Changes to a nanobody modelled against an antibiotic biosynthesis monooxygenase

Target, an antibiotic biosynthesis monooxygenase from the Terrabacteria group: MVIEIAVITIVPGQEKDFEVAFEKARAYLAASPGCLSYQLTRCIEHPTRYVLRNEWATLADHTEVFRGSDAYQAYRDLVYPYYGAPPDVLHYHDVG

Starting nanobody, numbered sequentially along the chain: DVQLVESGGGLVHPGGSLRLSCAASGRLSDFWEVGWFRQAPGKDREFVAAIRMIPDITYYADSVQGRFTISRDNDKNSVYLQMNSLKPEDTAVYYCAALDWSRDYSNADEYSYWGRGTQVTVSS

Computed backbone of the complex, before any changes:
Amino acid sequence: MVIEIAVITIVPGQEKDFEVAFEKARAYLAASPGCLSYQLTRCIEHPTRYVLRNEWATLADHTEVFRGSDAYQAYRDLVYPYYGAPPDVLHYHDVG
Amino acid sequence: DVQLVESGGGLVHPGGSLRLSCAASGRLSDFWEVGWFRQAPGKDREFVAAIRMIPDITYYADSVQGRFTISRDNDKNSVYLQMNSLKPEDTAVYYCAALDWSRDYSNADEYSYWGRGTQVTVSS
Repeated sequence: MVIEIAVITIVPGQEKDFEVAFEKARAYLAASPGCLSYQLTRCIEHPTRYVLRNEWATLADHTEVFRGSDAYQAYRDLVYPYYGAPPDVLHYHDVG
Repeated sequence: DVQLVESGGGLVHPGGSLRLSCAASGRLSDFWEVGWFRQAPGKDREFVAAIRMIPDITYYADSVQGRFTISRDNDKNSVYLQMNSLKPEDTAVYYCAALDWSRDYSNADEYSYWGRGTQVTVSS
């Protein structure tokens, strides 16, 4: 199991529209093989900043299977128009 | 790894036109943004134009606004810079650069891939 942390910056004024779009887009994450959980959070100090925390069974389930799928393209087309910058994405092991 | 190859540079008289091409080894939609930069002898590299892939948004430096047009052809995995009304001040090596969606490094605000450049010379 690996943890994906995606830091997302949203175009100012488009936060609610992004959240609505994510409500639809989450179905593609939920249906993806090896996606164990997903959680979208909004930064309190900087309201245009979000973190998407996903759990994947393996790194390849995210970086190869999901990212190479039609589901990813549909997900990307729904949410990426609201991004003000490229998302900053890293993967982590749980250390206890 | 991604490769970017520029072409279309050359010598042109003031007021002339050139079209630069940037061919990518991968899908253009896998990038956040593809752009053009230029560097004249003895000067810093400067931004010229960029196209964001999703949504399709173009950006231009003030010095080229209204004269240059950036565009793309997804079928050919290519980005173009149409340069009209060229001036001697446009003389430079022009570089294609791309910013990758999948970057997971701390340098996310720098372009990830660069071409080798193509020379544009505008002189009488």

All structures and binding effects described here are model predictions, not experimental findings.

1. The first mutant combines P55→M in CDR2 with L99→N in CDR3. The binder's P55 rests against target P81, and L99 against target P86. It is predicted to perform worse than the starting design, which remains the template (the best design so far). No reliable binding mode emerges. Both changes disturb a nonpolar contact with a proline ring, so either could be responsible.

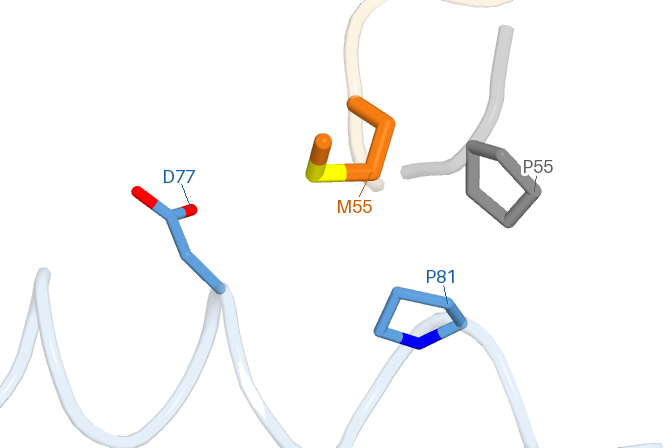
P55→M near target D77 and P81, with the old side chain gray, the new one orange and target residues blue. Dashes in these pictures mark polar contacts in a single prediction; only those that persist from model to model count as bonds in the text.

2. P55→L and L99→Q replace the same binder residues, the partners of target P81 and P86. The modelled bond with the target is weaker than the template's, and the changes are dropped. Again the nanobody cannot be placed with confidence. Leucine keeps position 55 nonpolar, so the cost may lie in losing proline's rigidity or in setting a polar amide beside P86.

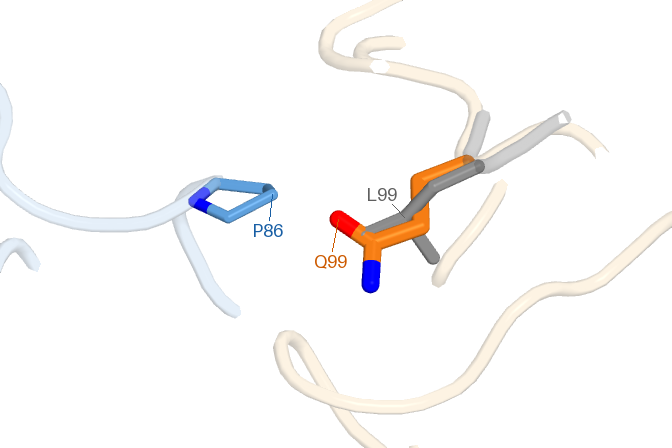
L99→Q near target P86.

3. S102→Y and R103→N alter CDR3, where S102 only grazes target R67, and R103 grazes target P87 and V89. This mutant is expected to surpass the template in binding and takes its place. Y102 lies against R67 and V89, while N103 pairs its backbone with those of P87 and V89 and hydrogen-bonds to target D88. The binder's Y105 also gains a hydrogen bond to D88 and contact with L90. The pair probably helps by fastening CDR3 along the edge of the target's strand.

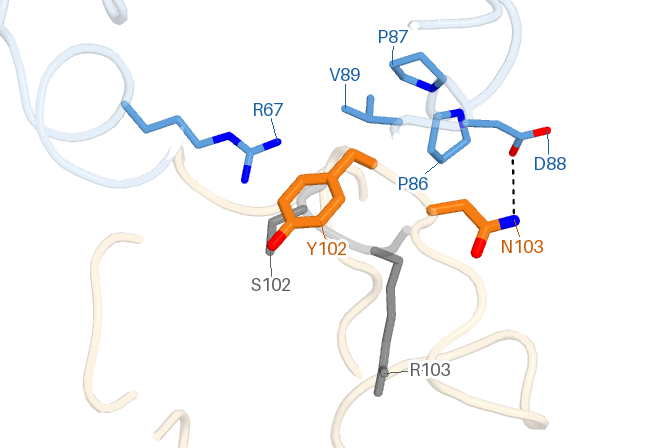
S102→Y and R103→N with target R67, P86, P87, D88 and V89.

4. R27→A in CDR1 is paired with L99→Y. R27 has only marginal contact with target Q73, while L99 sits against target P86. The mutant is predicted to perform worse, and the template is kept. Its placement on the target is uncertain. Since R27 has little contact to lose, a poor fit of the larger, more polar tyrosine is plausible, though the changes are not separated.

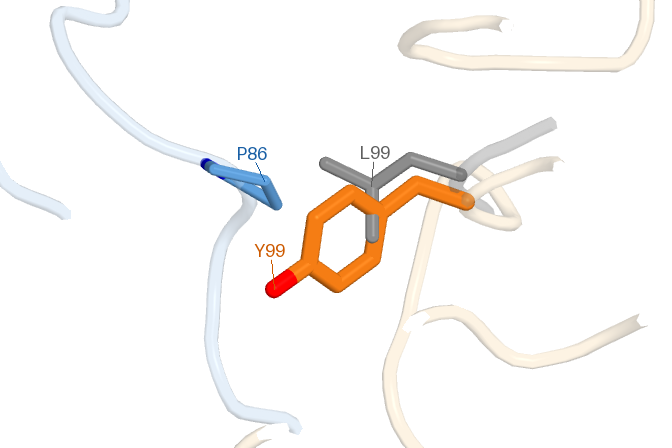
L99→Y near target P86.

5. W101→Q and D104→S both fall in CDR3. W101 hydrogen-bonds to target Y72 and leans on Y80, and D104 brushes target V89 and L90. The computed bond is stronger than the template's, so both changes are carried forward. Q101 keeps the hydrogen bond to Y72, fits against both tyrosines and adds a backbone hydrogen bond to Y80. S104 stays peripheral, and the binder's Y102 reaches target P87 as Y105 lets go of D88. A slim amide may suit the space beside the tyrosines better than an indole, and removing a negative charge near D88 may also help.

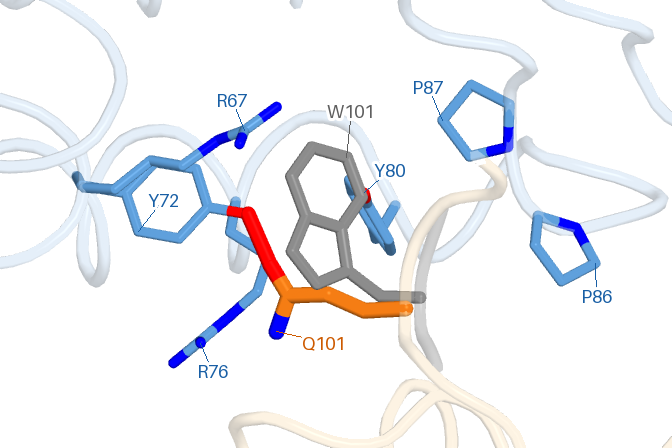
W101→Q with target R67, Y72, R76, Y80, P86 and P87.

6. The next CDR3 changes are Y102→W and Y105→N. Y102 hydrogen-bonds to target R67 and contacts P87 and V89, whereas Y105 now has no stable partner. The mutant is expected to outdo the template in binding and replaces it. W102 spreads across target H62, T63, R67 and V89, and the binder's D100 forms a salt bridge with R67. N105 remains off the interface, which points to the broader aromatic ring at 102 as the likelier source of the gain.

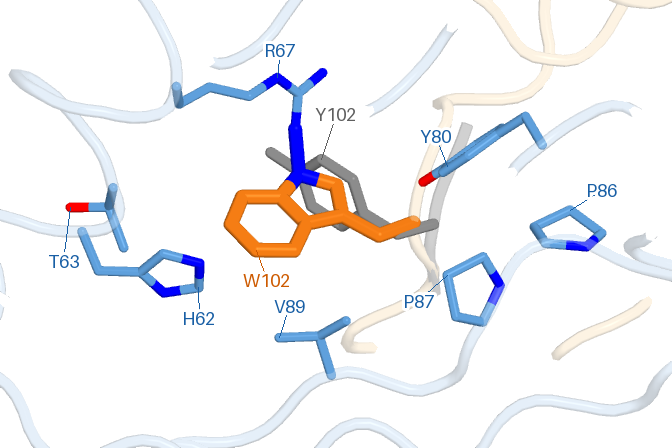
Y102→W with target H62, T63, R67, Y80, P86, P87 and V89.

7. S29→P and W32→L alter CDR1. S29 makes a backbone hydrogen bond to target R76, and W32 covers target Y80 and the loop from Y83 to P86. Predicted performance is far worse than the template's, and neither change is kept. No dependable complex is obtained. Leucine probably cannot span the surface that tryptophan covers, and proline may distort the backbone that meets R76.

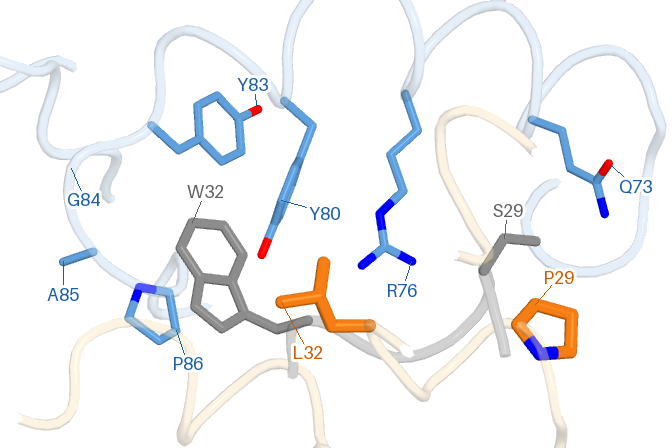
S29→P and W32→L with target Q73, R76, Y80 and Y83 to P86.

8. Q101→W and W102→S restore the starting residues at these positions. Q101 hydrogen-bonds to target Y72 and Y80 and touches R76, while W102 lies over target H62, T63, R67 and V89. The modelled bond is far weaker, so the template stands. W101 meets R67 and Y80 without those hydrogen bonds, and S102 reaches only V89. Also lost are the binder's W32 contact with Y80, D100 salt bridge and N103 backbone bond to V89. The order of side chains appears to matter, with the slim polar one at 101 and the large ring at 102.

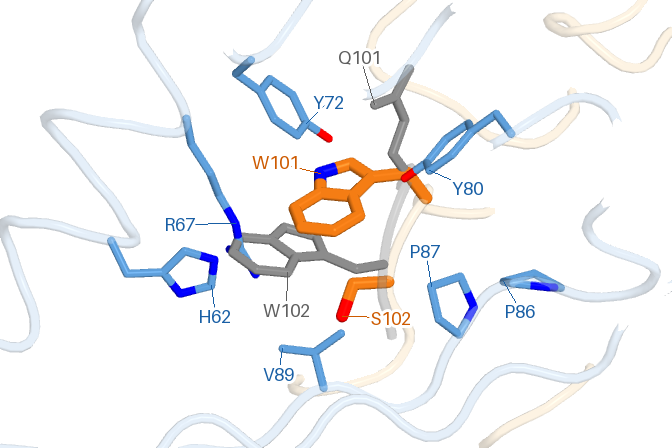
Q101→W and W102→S with target H62, R67, Y72, Y80, P86, P87 and V89.

9. W32→L is now combined with N103→S. W32 covers target Y80 and Y83 to P86, and N103 bonds to the backbone of target P87 and V89 and to D88. The mutant is expected to fall far short of the template in binding and is set aside. The model finds no convincing arrangement. Sharing W32→L with mutant 7 casts suspicion on that change, although serine may also be too short to reach D88.

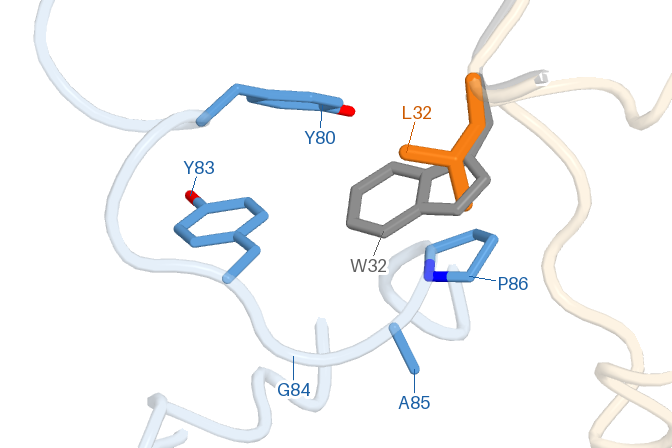
W32→L, overlaid on the template's pose, with target Y80 and Y83 to P86.

10. R52→F in CDR2 accompanies Q101→T. R52 hydrogen-bonds to the backbone of target Y80 and Y83, and Q101 bonds to target Y72 and Y80. The mutant is predicted to perform far worse, leaving the template unchanged. Its binding position is unresolved. Phenylalanine cannot donate hydrogen bonds to backbone carbonyls, and threonine has less reach than glutamine, so both sites may lose a polar anchor.

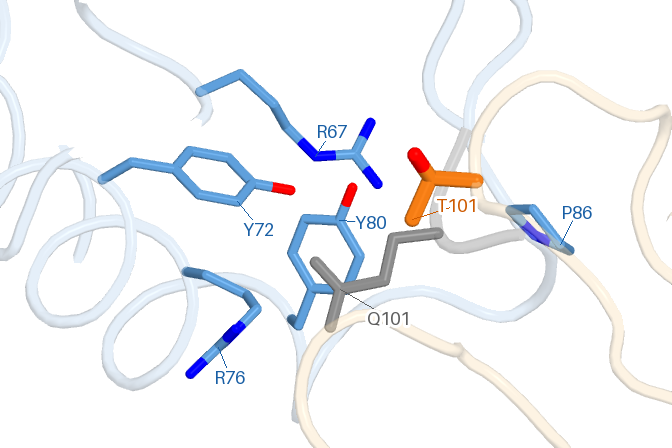
Q101→T, overlaid on the template's pose, with target R67, Y72, R76, Y80 and P86.

11. R52→N is paired with A108→L in CDR3. R52 engages the backbone of target Y80 and Y83, while A108 only skims target D88. The computed bond is far weaker than the template's, and the mutant is discarded. It yields no trustworthy docking. Together with mutant 10, this suggests that position 52 needs arginine's length as well as its polarity, but neither mutant changes it alone.

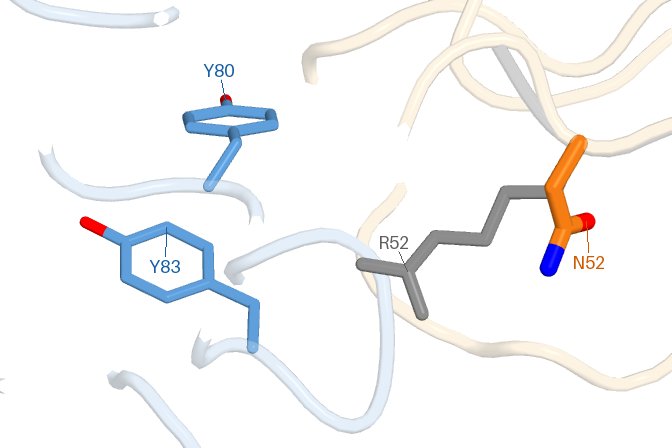
R52→N, overlaid on the template's pose, with target Y80 and Y83.

12. D100→W, S106→P and N107→G all lie in CDR3. D100 holds the salt bridge to target R67, and the other two have no lasting target contact. The mutant is expected to surpass the template in binding and succeeds it. W100 gives up the bridge and merely grazes target P86, P106 settles on D88 and L90, and G107 stays clear. The binder's Q101 gains a hydrogen bond to target R76, while W102 leaves H62 and T63. Proline and glycine may favor a better-fitting loop shape, though no single change can be credited.

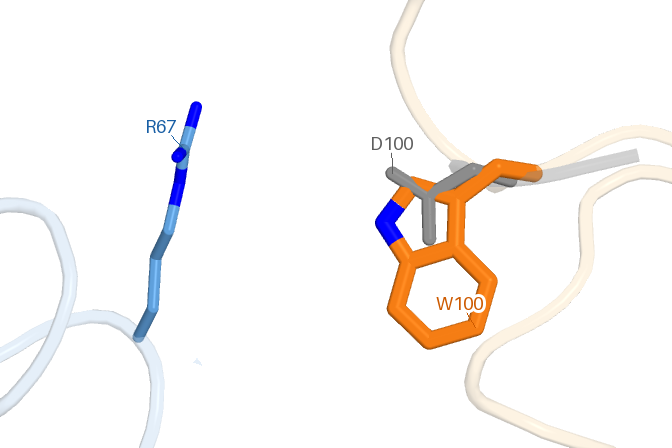
D100→W near target R67.

13. D30→S in CDR1 is combined with P106→K. In the template, D30 forms a salt bridge with target R76, and P106 rests on target D88 and L90. Predicted performance is far worse, so both original residues stay. Neither S30 nor K106 holds a steady contact, even though lysine could in principle pair with D88. The loss probably reflects the missing charge pair, the missing proline contact, or both.

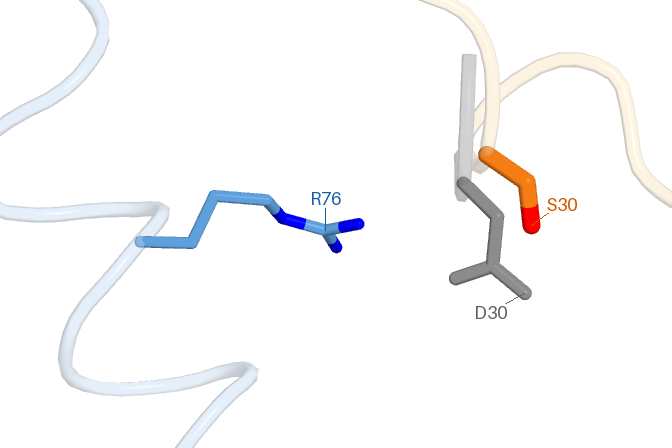
D30→S near target R76.

14. This mutant carries W32→Y, Q101→F and N103→T. W32 covers target Y80 and Y83 to P86, Q101 bonds to target Y72, R76 and Y80, and N103 bonds to target P87, D88 and V89. The modelled bond with the target is far weaker, and the template is retained. No clear binding mode is found. Phenylalanine cannot make glutamine's side-chain hydrogen bonds, tyrosine offers less surface than tryptophan, and threonine branches close to the backbone, so any of them could contribute.

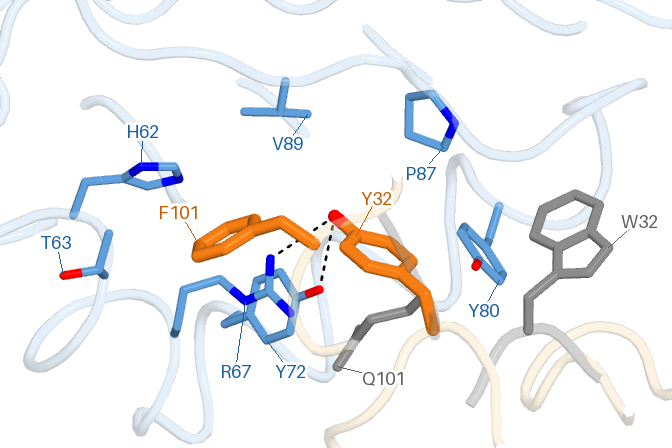
W32→Y and Q101→F with target H62, T63, R67, Y72, Y80, P87 and V89.

15. S29→N and L99→I replace a residue whose backbone bonds to target R76 and one that contacts target P86. The mutant is expected to exceed the template in binding and becomes the new template. N29 keeps the backbone bond, and I99 touches P86 only lightly, so the contacts do not explain the gain. Unlike the asparagine, glutamine and tyrosine tried at 99, isoleucine preserves an aliphatic side chain, which may be why it is tolerated.

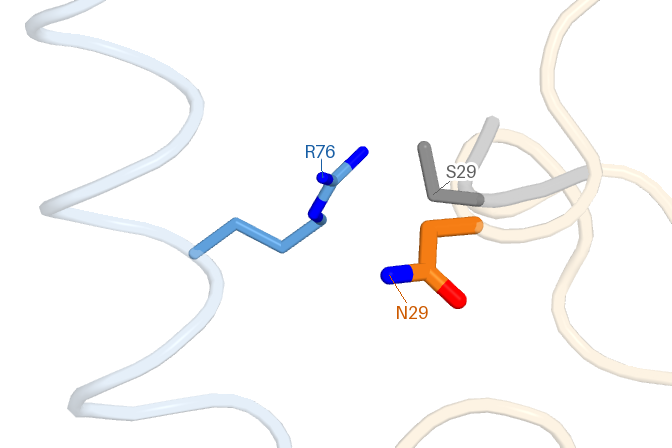
S29→N near target R76.

16. W100→D and Q101→W bring back two starting residues. W100 just brushes target P86, and Q101 hydrogen-bonds to target Y72, R76 and Y80. The mutant is predicted to perform far worse than the template and is not adopted. D100 regains its salt bridge with target R67, and I99 and W102 add contacts. W101 lies against R67, R76 and Y80 and keeps the backbone bond to Y80, but loses the hydrogen bonds to Y72 and R76. The binder's D30 salt bridge and a bond from S104 to the target V89 backbone also disappear. As in mutant 8, tryptophan at 101 seems to disrupt the surrounding polar network.

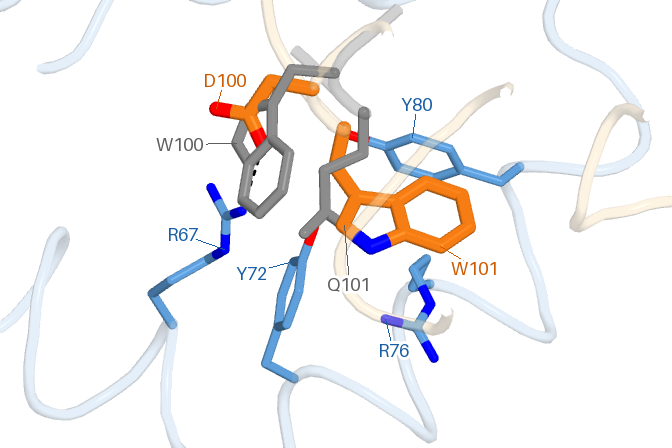
W100→D and Q101→W with target R67, Y72, R76 and Y80.

The best design overall is mutant 15, which accumulates the changes of mutants 3, 5, 6, 12 and 15. Its interface is modelled with confidence, and it is predicted to bind far better than the starting nanobody.

Final sequence: DVQLVESGGGLVHPGGSLRLSCAASGRLNDFWEVGWFRQAPGKDREFVAAIRMIPDITYYADSVQGRFTISRDNDKNSVYLQMNSLKPEDTAVYYCAAIWQWNSNPGADEYSYWGRGTQVTVSS

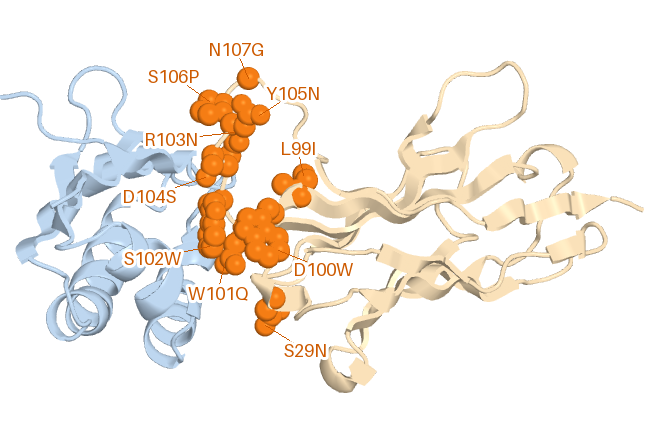
The final complex, with the target pale blue, the binder pale orange and side chains that differ from the start as orange spheres.

The predictions favor a binder that joins the target's helical face to the neighboring loop and strand. On the helical side, they favor a slim glutamine at binder position 101 bonding to Y72, R76 and Y80, and a tryptophan at 102 against R67 and Y72. Target R76 also takes a salt bridge from D30 and a backbone bond from position 29, while the nonpolar I54 and P55 cover P81. At the target's loop, the favored residues are a broad tryptophan at 32 over Y83 to P86 and a long arginine at 52 reaching the backbone of Y80 and Y83. Along P87 to V89, they are the small polar N103 and S104 for hydrogen bonding, with P106 against D88.

The predictions disfavor replacing D30, W32, R52 or P55, placing an aromatic residue or threonine at 101, shrinking 102, or making 99 polar. A salt bridge from position 100 to R67 appears dispensable. Because every mutant combines changes, these preferences for individual positions remain inferences.